The starting design is a 120-residue nanobody set against a largely helical surface of small ribosomal subunit protein bS20, from Bacteria candidate phyla. The structures and binding effects described here, however plausible, are computed rather than measured.

Target sequence: MPITSSAKKRIRRDSRRRILNARVRTALKQVLKTAQRNPSADKLKAAQKALDKAARSRLIHPNRAARLKSQLAKKGKLAPKGA

Starting nanobody: EVQLVESGGGLVQAGGSLRLSCAASGFDSDFKLNTWYRQAPGKEREWVAAILVGVLTNYADSVKGRFTISRDNSKNTVYLQMNSLKPEDTAVYYCNVIVLVTGRGGKDYWGQGTQVTVSS

Computed backbone of the complex, before any changes:
Amino acid sequence: MPITSSAKKRIRRDSRRRILNARVRTALKQVLKTAQRNPSADKLKAAQKALDKAARSRLIHPNRAARLKSQLAKKGKLAPKGA
Amino acid sequence: EVQLVESGGGLVQAGGSLRLSCAASGFDSDFKLNTWYRQAPGKEREWVAAILVGVLTNYADSVKGRFTISRDNSKNTVYLQMNSLKPEDTAVYYCNVIVLVTGRGGKDYWGQGTQVTVSS
């Protein structure tokens, strides 16, 4: 079946969305690694909120967001508060 | 409707400093990934620095310790403070913003670029 003009438009939009989502996932992964290595209360709070929004936007699966938040919480317990 | 305007580029001697600005208007999202890229003549566009939700930063190894990305939430402006500039930092610098839309994932926006030239 030939692809209609409306279907071609949708396919191009979905492909761009997948590329952008991959870029955001990569950036999120990188900044989370940085927050885990040099934790602070502000960084960990920001990372938790970013993971919640990523799950709500369907960028990552909620189960993955929950695992990543748990990993951050473990690192946060070892970091000096406010120091 | 959404516009990104870069400014602050120019000509500077090696060892000097510049601060780039990326002013944003028309955004309605509280999840923003702000990224600076650069492209030198004849080279591929290179990722430089990112700030997620105005707090979480990361840098390319080539600029770590020399460049600082920050955000002024009151002005919807992202900055790139560039210190100890080298001739190899010469490039057009681009501001990129990705926002997350509930149920839809990411949407991005690009500025037109600002030229930075570092003379030896």

Numbering runs sequentially along each chain, with no antibody scheme. In CDR1, F31 and L33 cover target V24, A27, A50 and K53, while CDR2 rests on target V31, K43, A46, A47 and A50. CDR3 combines nonpolar contacts from I98 and L100 with several hydrogen bonds and a salt bridge from D108 to target R23. Each variant is built on, and compared with, the best design so far, called the parent sequence.

## Variant 1: L100I/V101R

In CDR3, L100 lies against target A54, S57 and L59, and V101 grazes S57. With L100I/V101R, predicted affinity rises, and both mutations are carried forward. I100 moves onto target V24, F31 takes over A54 and L59, and the backbone of binder D30 bonds to target K53. R101 finds no lasting partner, so repacking is the likelier cause, although neither mutation is tested alone.

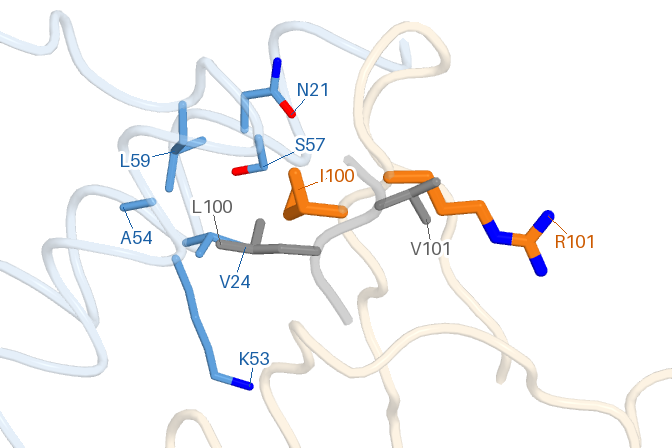
L100I/V101R near target V24, A54, S57 and L59, with old side chains gray, new ones orange and target residues blue. In every panel, a dashed line is a polar contact in that particular model; the description keeps to bonds found in a majority of the models.

## Variant 2: L56F/I98M/K107Y

Binder L56 contacts target V31, A46 and A47; I98 contacts L20, R23 and V24; K107 brushes L20. The predicted effect on binding is strongly negative. F56 adds target K43, M98 loses L20, and Y107 only skims the surface. Binder F31 also leaves target A54 and L59, suggesting that the new shapes disturb packing beyond their own sites.

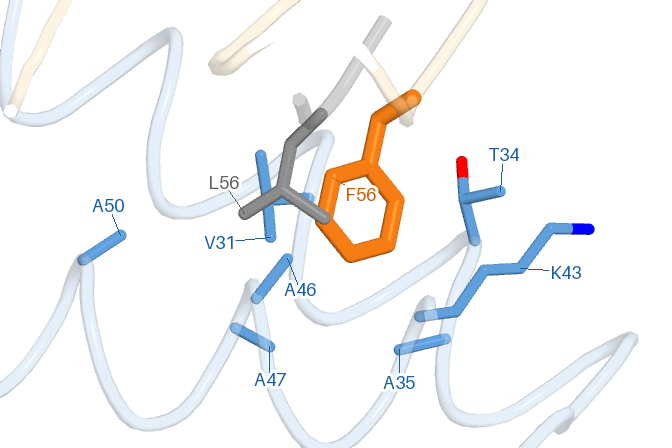
L56F among target V31, K43, A46 and A47.

## Variant 3: D30K/F31D

In CDR1, D30 forms a backbone hydrogen bond and a salt bridge with target K53, and F31 covers V24, K53, A54 and L59. Against the parent sequence, D30K/F31D ranks lower for predicted binding. K30 makes no stable contact, while D31 pairs with target K49 and K53. These salt bridges probably cannot repay the lost nonpolar packing.

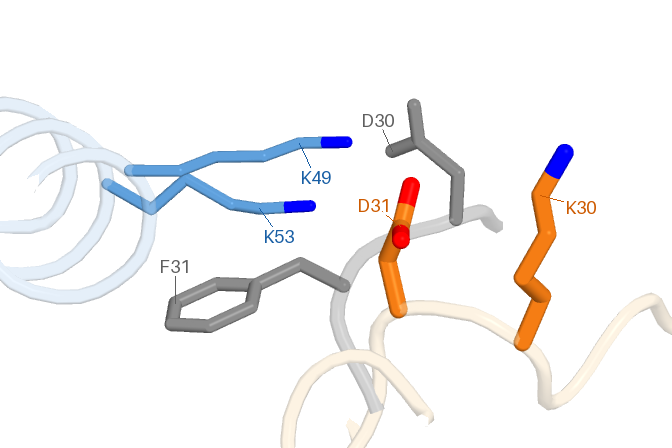
D30K/F31D near target K49 and K53, with the old binder laid onto the new pose.

## Variant 4: L56M/I98P

These mutations replace L56, which meets target V31, A46 and A47, and I98, which meets L20, R23 and V24. Predicted affinity falls sharply. The variant cannot be placed reliably on the target, so contacts offer no explanation. Proline lacks an amide hydrogen and may distort the strand leading into CDR3.

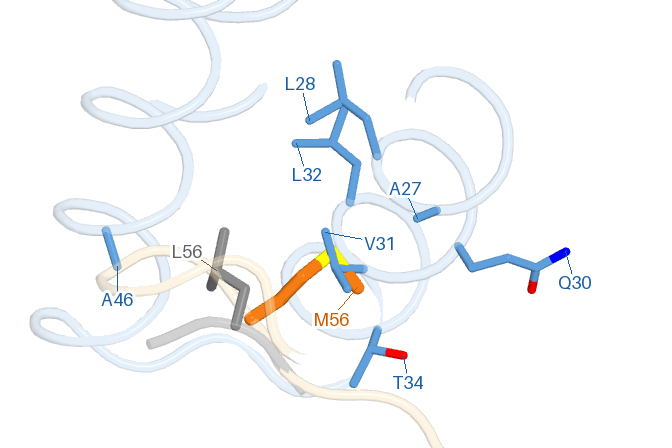
L56M near target V31, T34 and A46, with the variant laid onto the earlier design's pose.

## Variant 5: T57K/G106S

Binder T57 just reaches target V31, and the G106 backbone hydrogen-bonds to target N21. The computed effect on binding is about neutral, and the parent sequence stays. K57 remains peripheral, while S106 bonds to target N21 and leans on L20. There appears to be room for a small side chain at 106.

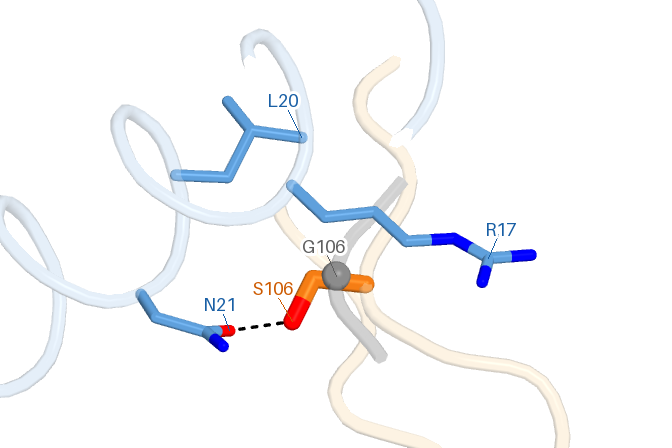
G106S beside target R17, L20 and N21.

## Variant 6: I98V/G106S

Binder I98 spans target L20, R23 and V24, and G106 bonds to N21. This variant ranks below the parent sequence for predicted binding. V98 no longer reaches target R23, although S106 bonds to both N21 and the R17 backbone, and binder D108 gains a salt bridge to R23. Since serine is tolerated in variant 5, the shorter side chain at 98 is the likely liability.

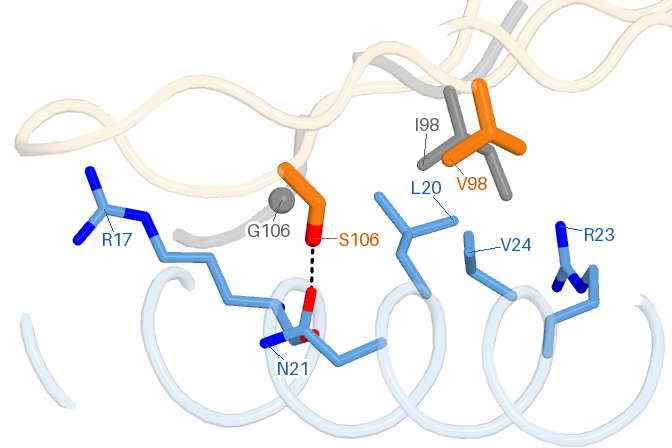
I98V/G106S with target R17, L20, N21, R23 and V24.

## Variant 7: L56V/G106I

L56V shortens the side chain facing target V31, A46 and A47, and G106I adds bulk where glycine bonds to target N21. Modelled affinity drops steeply. The pose shifts: V56 trades the two alanines for target T34, and I106 presses on L20, N21, V24 and L59 without the hydrogen bond. Lost reach at 56 or crowding at 106 could each displace the binder.

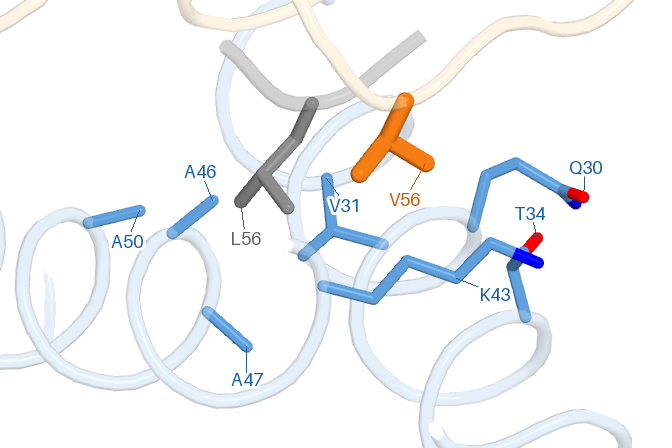
L56V near target V31, T34, A46 and A47.

## Variant 8: D30S/L33E/D108L

Binder D30 pairs with target K53, L33 rests on V24 and A27, and D108 pairs with R16 while touching L20. The expected effect on binding is negative. Both salt bridges disappear, L108 keeps only target L20, and E33 scarcely meets its former partners. Removing charge pairs and placing a carboxylate by a nonpolar patch may both contribute.

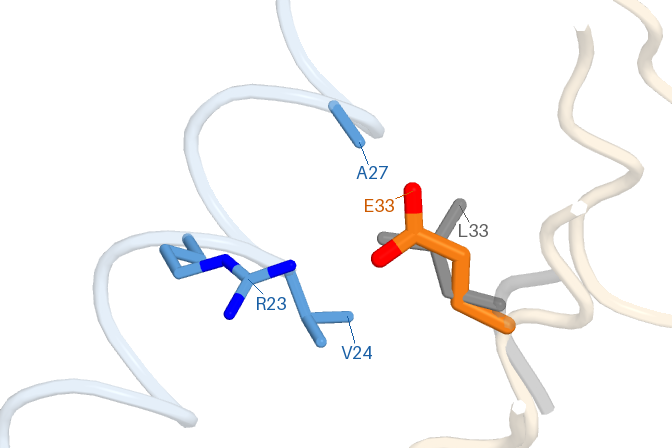
L33E facing target R23, V24 and A27.

## Variant 9: F31L/D108E

Binder F31 covers target V24, K53, A54 and L59, while D108 engages R16 and L20. F31L/D108E ranks higher for predicted binding and becomes the parent sequence. L31 retains target K53 and A54, and E108 keeps L20 but switches its salt bridge to R23. Binder V53 gains target A46 and K49, and I100 gains N21. Glutamate's extra reach may suit R23, though the smaller residue at 31 could also let the loops settle.

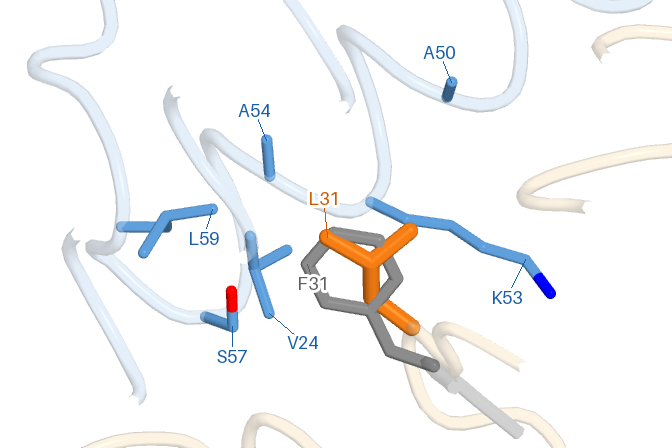
F31L among target V24, K53, A54 and L59.

## Variant 10: L52I/I98V/I100L

Binder L52 now touches target L28; I98 touches L20, R23 and V24; I100 touches N21, V24 and L59. Predicted affinity is far lower. I52 only grazes target V31, V98 loses R23, and L100 exchanges N21 and L59 for K53. Conservative as they look, these mutations together seem to loosen the nonpolar centre of the interface.

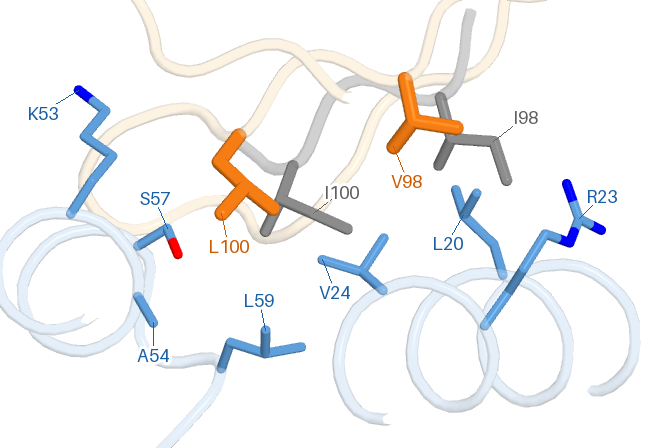
I98V/I100L near target L20, R23, V24, K53 and L59.

## Variant 11: I100L/T102P

Binder I100 sits on target N21, V24 and L59, and T102 hydrogen-bonds to the backbone of target R56. The modelled effect on binding is negative. Proline cannot donate that bond, L100 leaves target N21, and binder G106 also loses its bond to N21. A looser hold by CDR3 is a plausible cause.

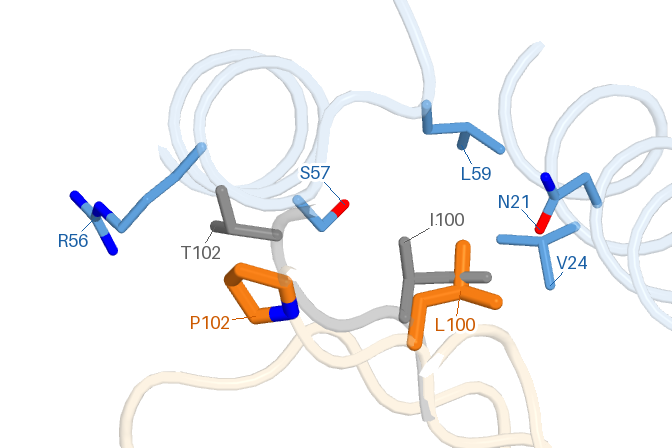
I100L/T102P with target N21, V24, R56, S57 and L59.

## Variant 12: I98V/I100L

The two binder isoleucines together cover target L20, N21, R23, V24 and L59. I98V/I100L ranks far below the parent sequence for predicted binding. V98 again loses target R23, and L100 holds only L59. The decline in variant 10 therefore does not require L52I, and thinner CDR3 packing probably accounts for both results.

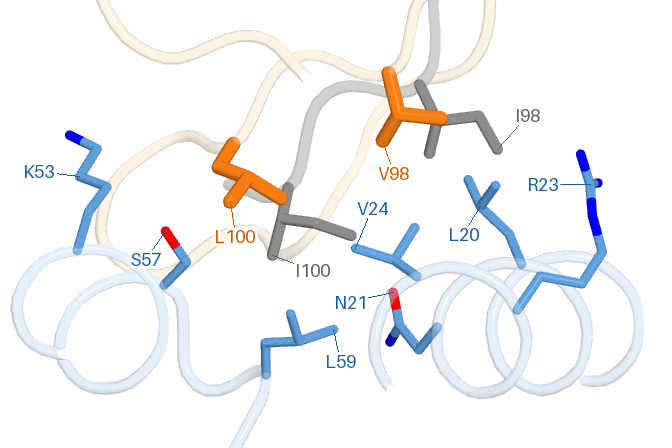
I98V/I100L beside target L20, N21, R23, V24 and L59.

## Variant 13: K32F/I100L

Binder K32 has no persistent contact, while I100 meets target N21, V24 and L59. Predicted affinity is essentially flat, and neither mutation is kept. F32 settles on target V24, A50 and K53, L100 moves to K53, A54 and S57, and binder L31 loses its packing. The ring may compensate for the departure of residue 100 from V24.

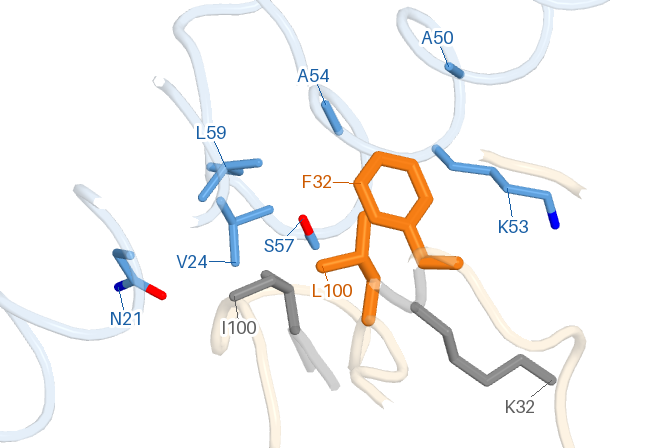
K32F/I100L among target V24, A50, K53, A54 and S57.

## Variant 14: T102P/G106P

Binder T102 bonds to the target R56 backbone, and G106 to N21. The predicted effect of two prolines on binding is roughly neutral, leaving the parent sequence unchanged. P102 rests on target S57, and P106 on R17, L20 and N21. New packing or a stiffer loop may offset the lost hydrogen bonds.

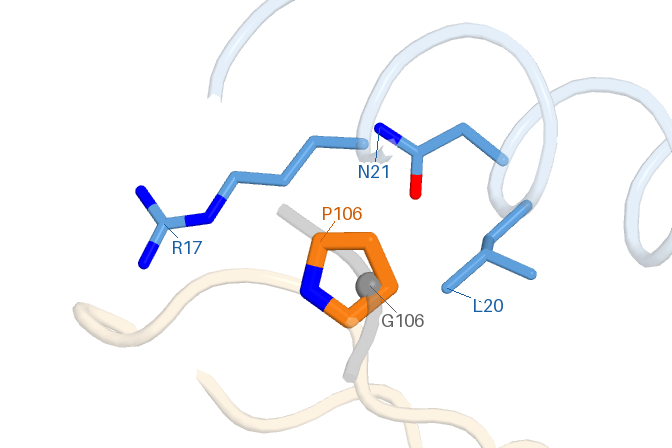
G106P against target R17, L20 and N21.

## Variant 15: K32F/L52I/I100L

Binder K32 lacks a steady partner, L52 touches target L28, and I100 covers N21, V24 and L59. The variant ranks higher for predicted binding, and all three mutations enter the parent sequence. F32 covers target V24, A50 and K53; I52 spans A27, L28 and V31; L100 meets K53, S57 and L59. Only L52I separates this from variant 13, so it makes the difference here, probably through broader packing. It does not rescue variant 10, suggesting that it depends on its neighbours.

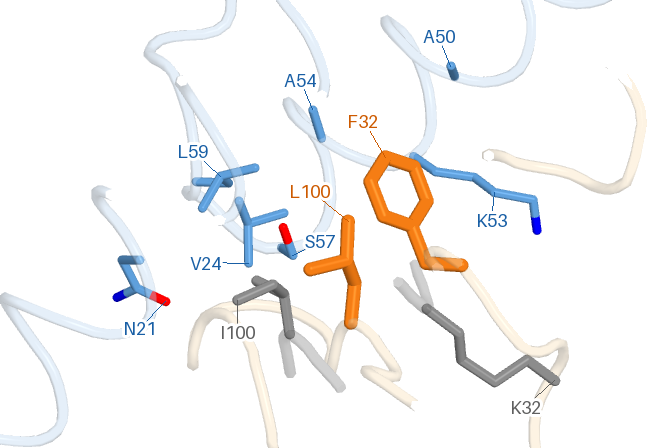
K32F/I100L near target V24, A50, K53, S57 and L59.

## Variant 16: V55I/T57I/G106V

Binder V55 rests on target A46, T57 skims V31 and T34, and G106 bonds to N21. Computed affinity goes down. I55 moves to target D42 and K43, I57 has no stable contact, and V106 swaps the hydrogen bond for packing on L20 and V24. Binder F32 slides off target A50 and K53, so the added bulk may unseat the ring.

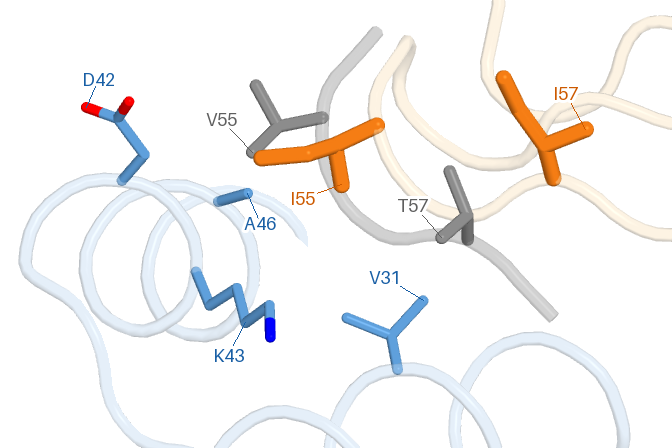
V55I/T57I near target V31, D42, K43 and A46.

## The resulting design

Variant 15 is the best overall, with predicted binding far above that of the start. It carries F31L/K32F/L52I/V101R/D108E, position 100 having returned to leucine.

Final sequence: EVQLVESGGGLVQAGGSLRLSCAASGFDSDLFLNTWYRQAPGKEREWVAAIIVGVLTNYADSVKGRFTISRDNSKNTVYLQMNSLKPEDTAVYYCNVIVLRTGRGGKEYWGQGTQVTVSS

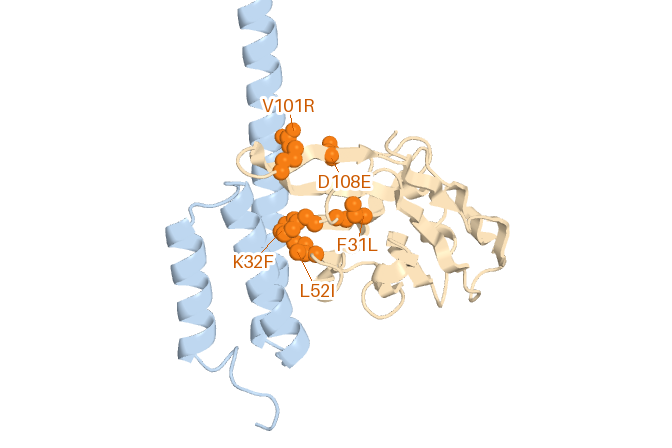
The final complex, with the target pale blue, the binder pale orange and side chains that differ from the start as orange spheres.

The predictions favor a nonpolar centre fitted closely to the target's helices. It comprises an aromatic ring at binder position 32 over target V24, A50 and K53, isoleucine at 52 against A27, L28 and V31, and leucines at 33 and 56, supported by valines at 53 and 55. Isoleucine is preferred at 98, over target L20 and V24. Position 100 depends on context: isoleucine is favored alongside K32, whereas leucine serves alongside F32.

Around this centre, they favor acidic residues at binder positions 30 and 108, facing target K53 and R23, and a CDR3 backbone able to hydrogen-bond to target N21, R56 and S57. Glycine suffices at 106, where serine and proline appear tolerable.

The changes to avoid, all seen only in combination, are replacing L56 or I98, putting acids at the nonpolar positions 31 and 33, and placing valine or isoleucine at 106. Added contact at one site is a poor guide to predicted binding when it displaces packing at another.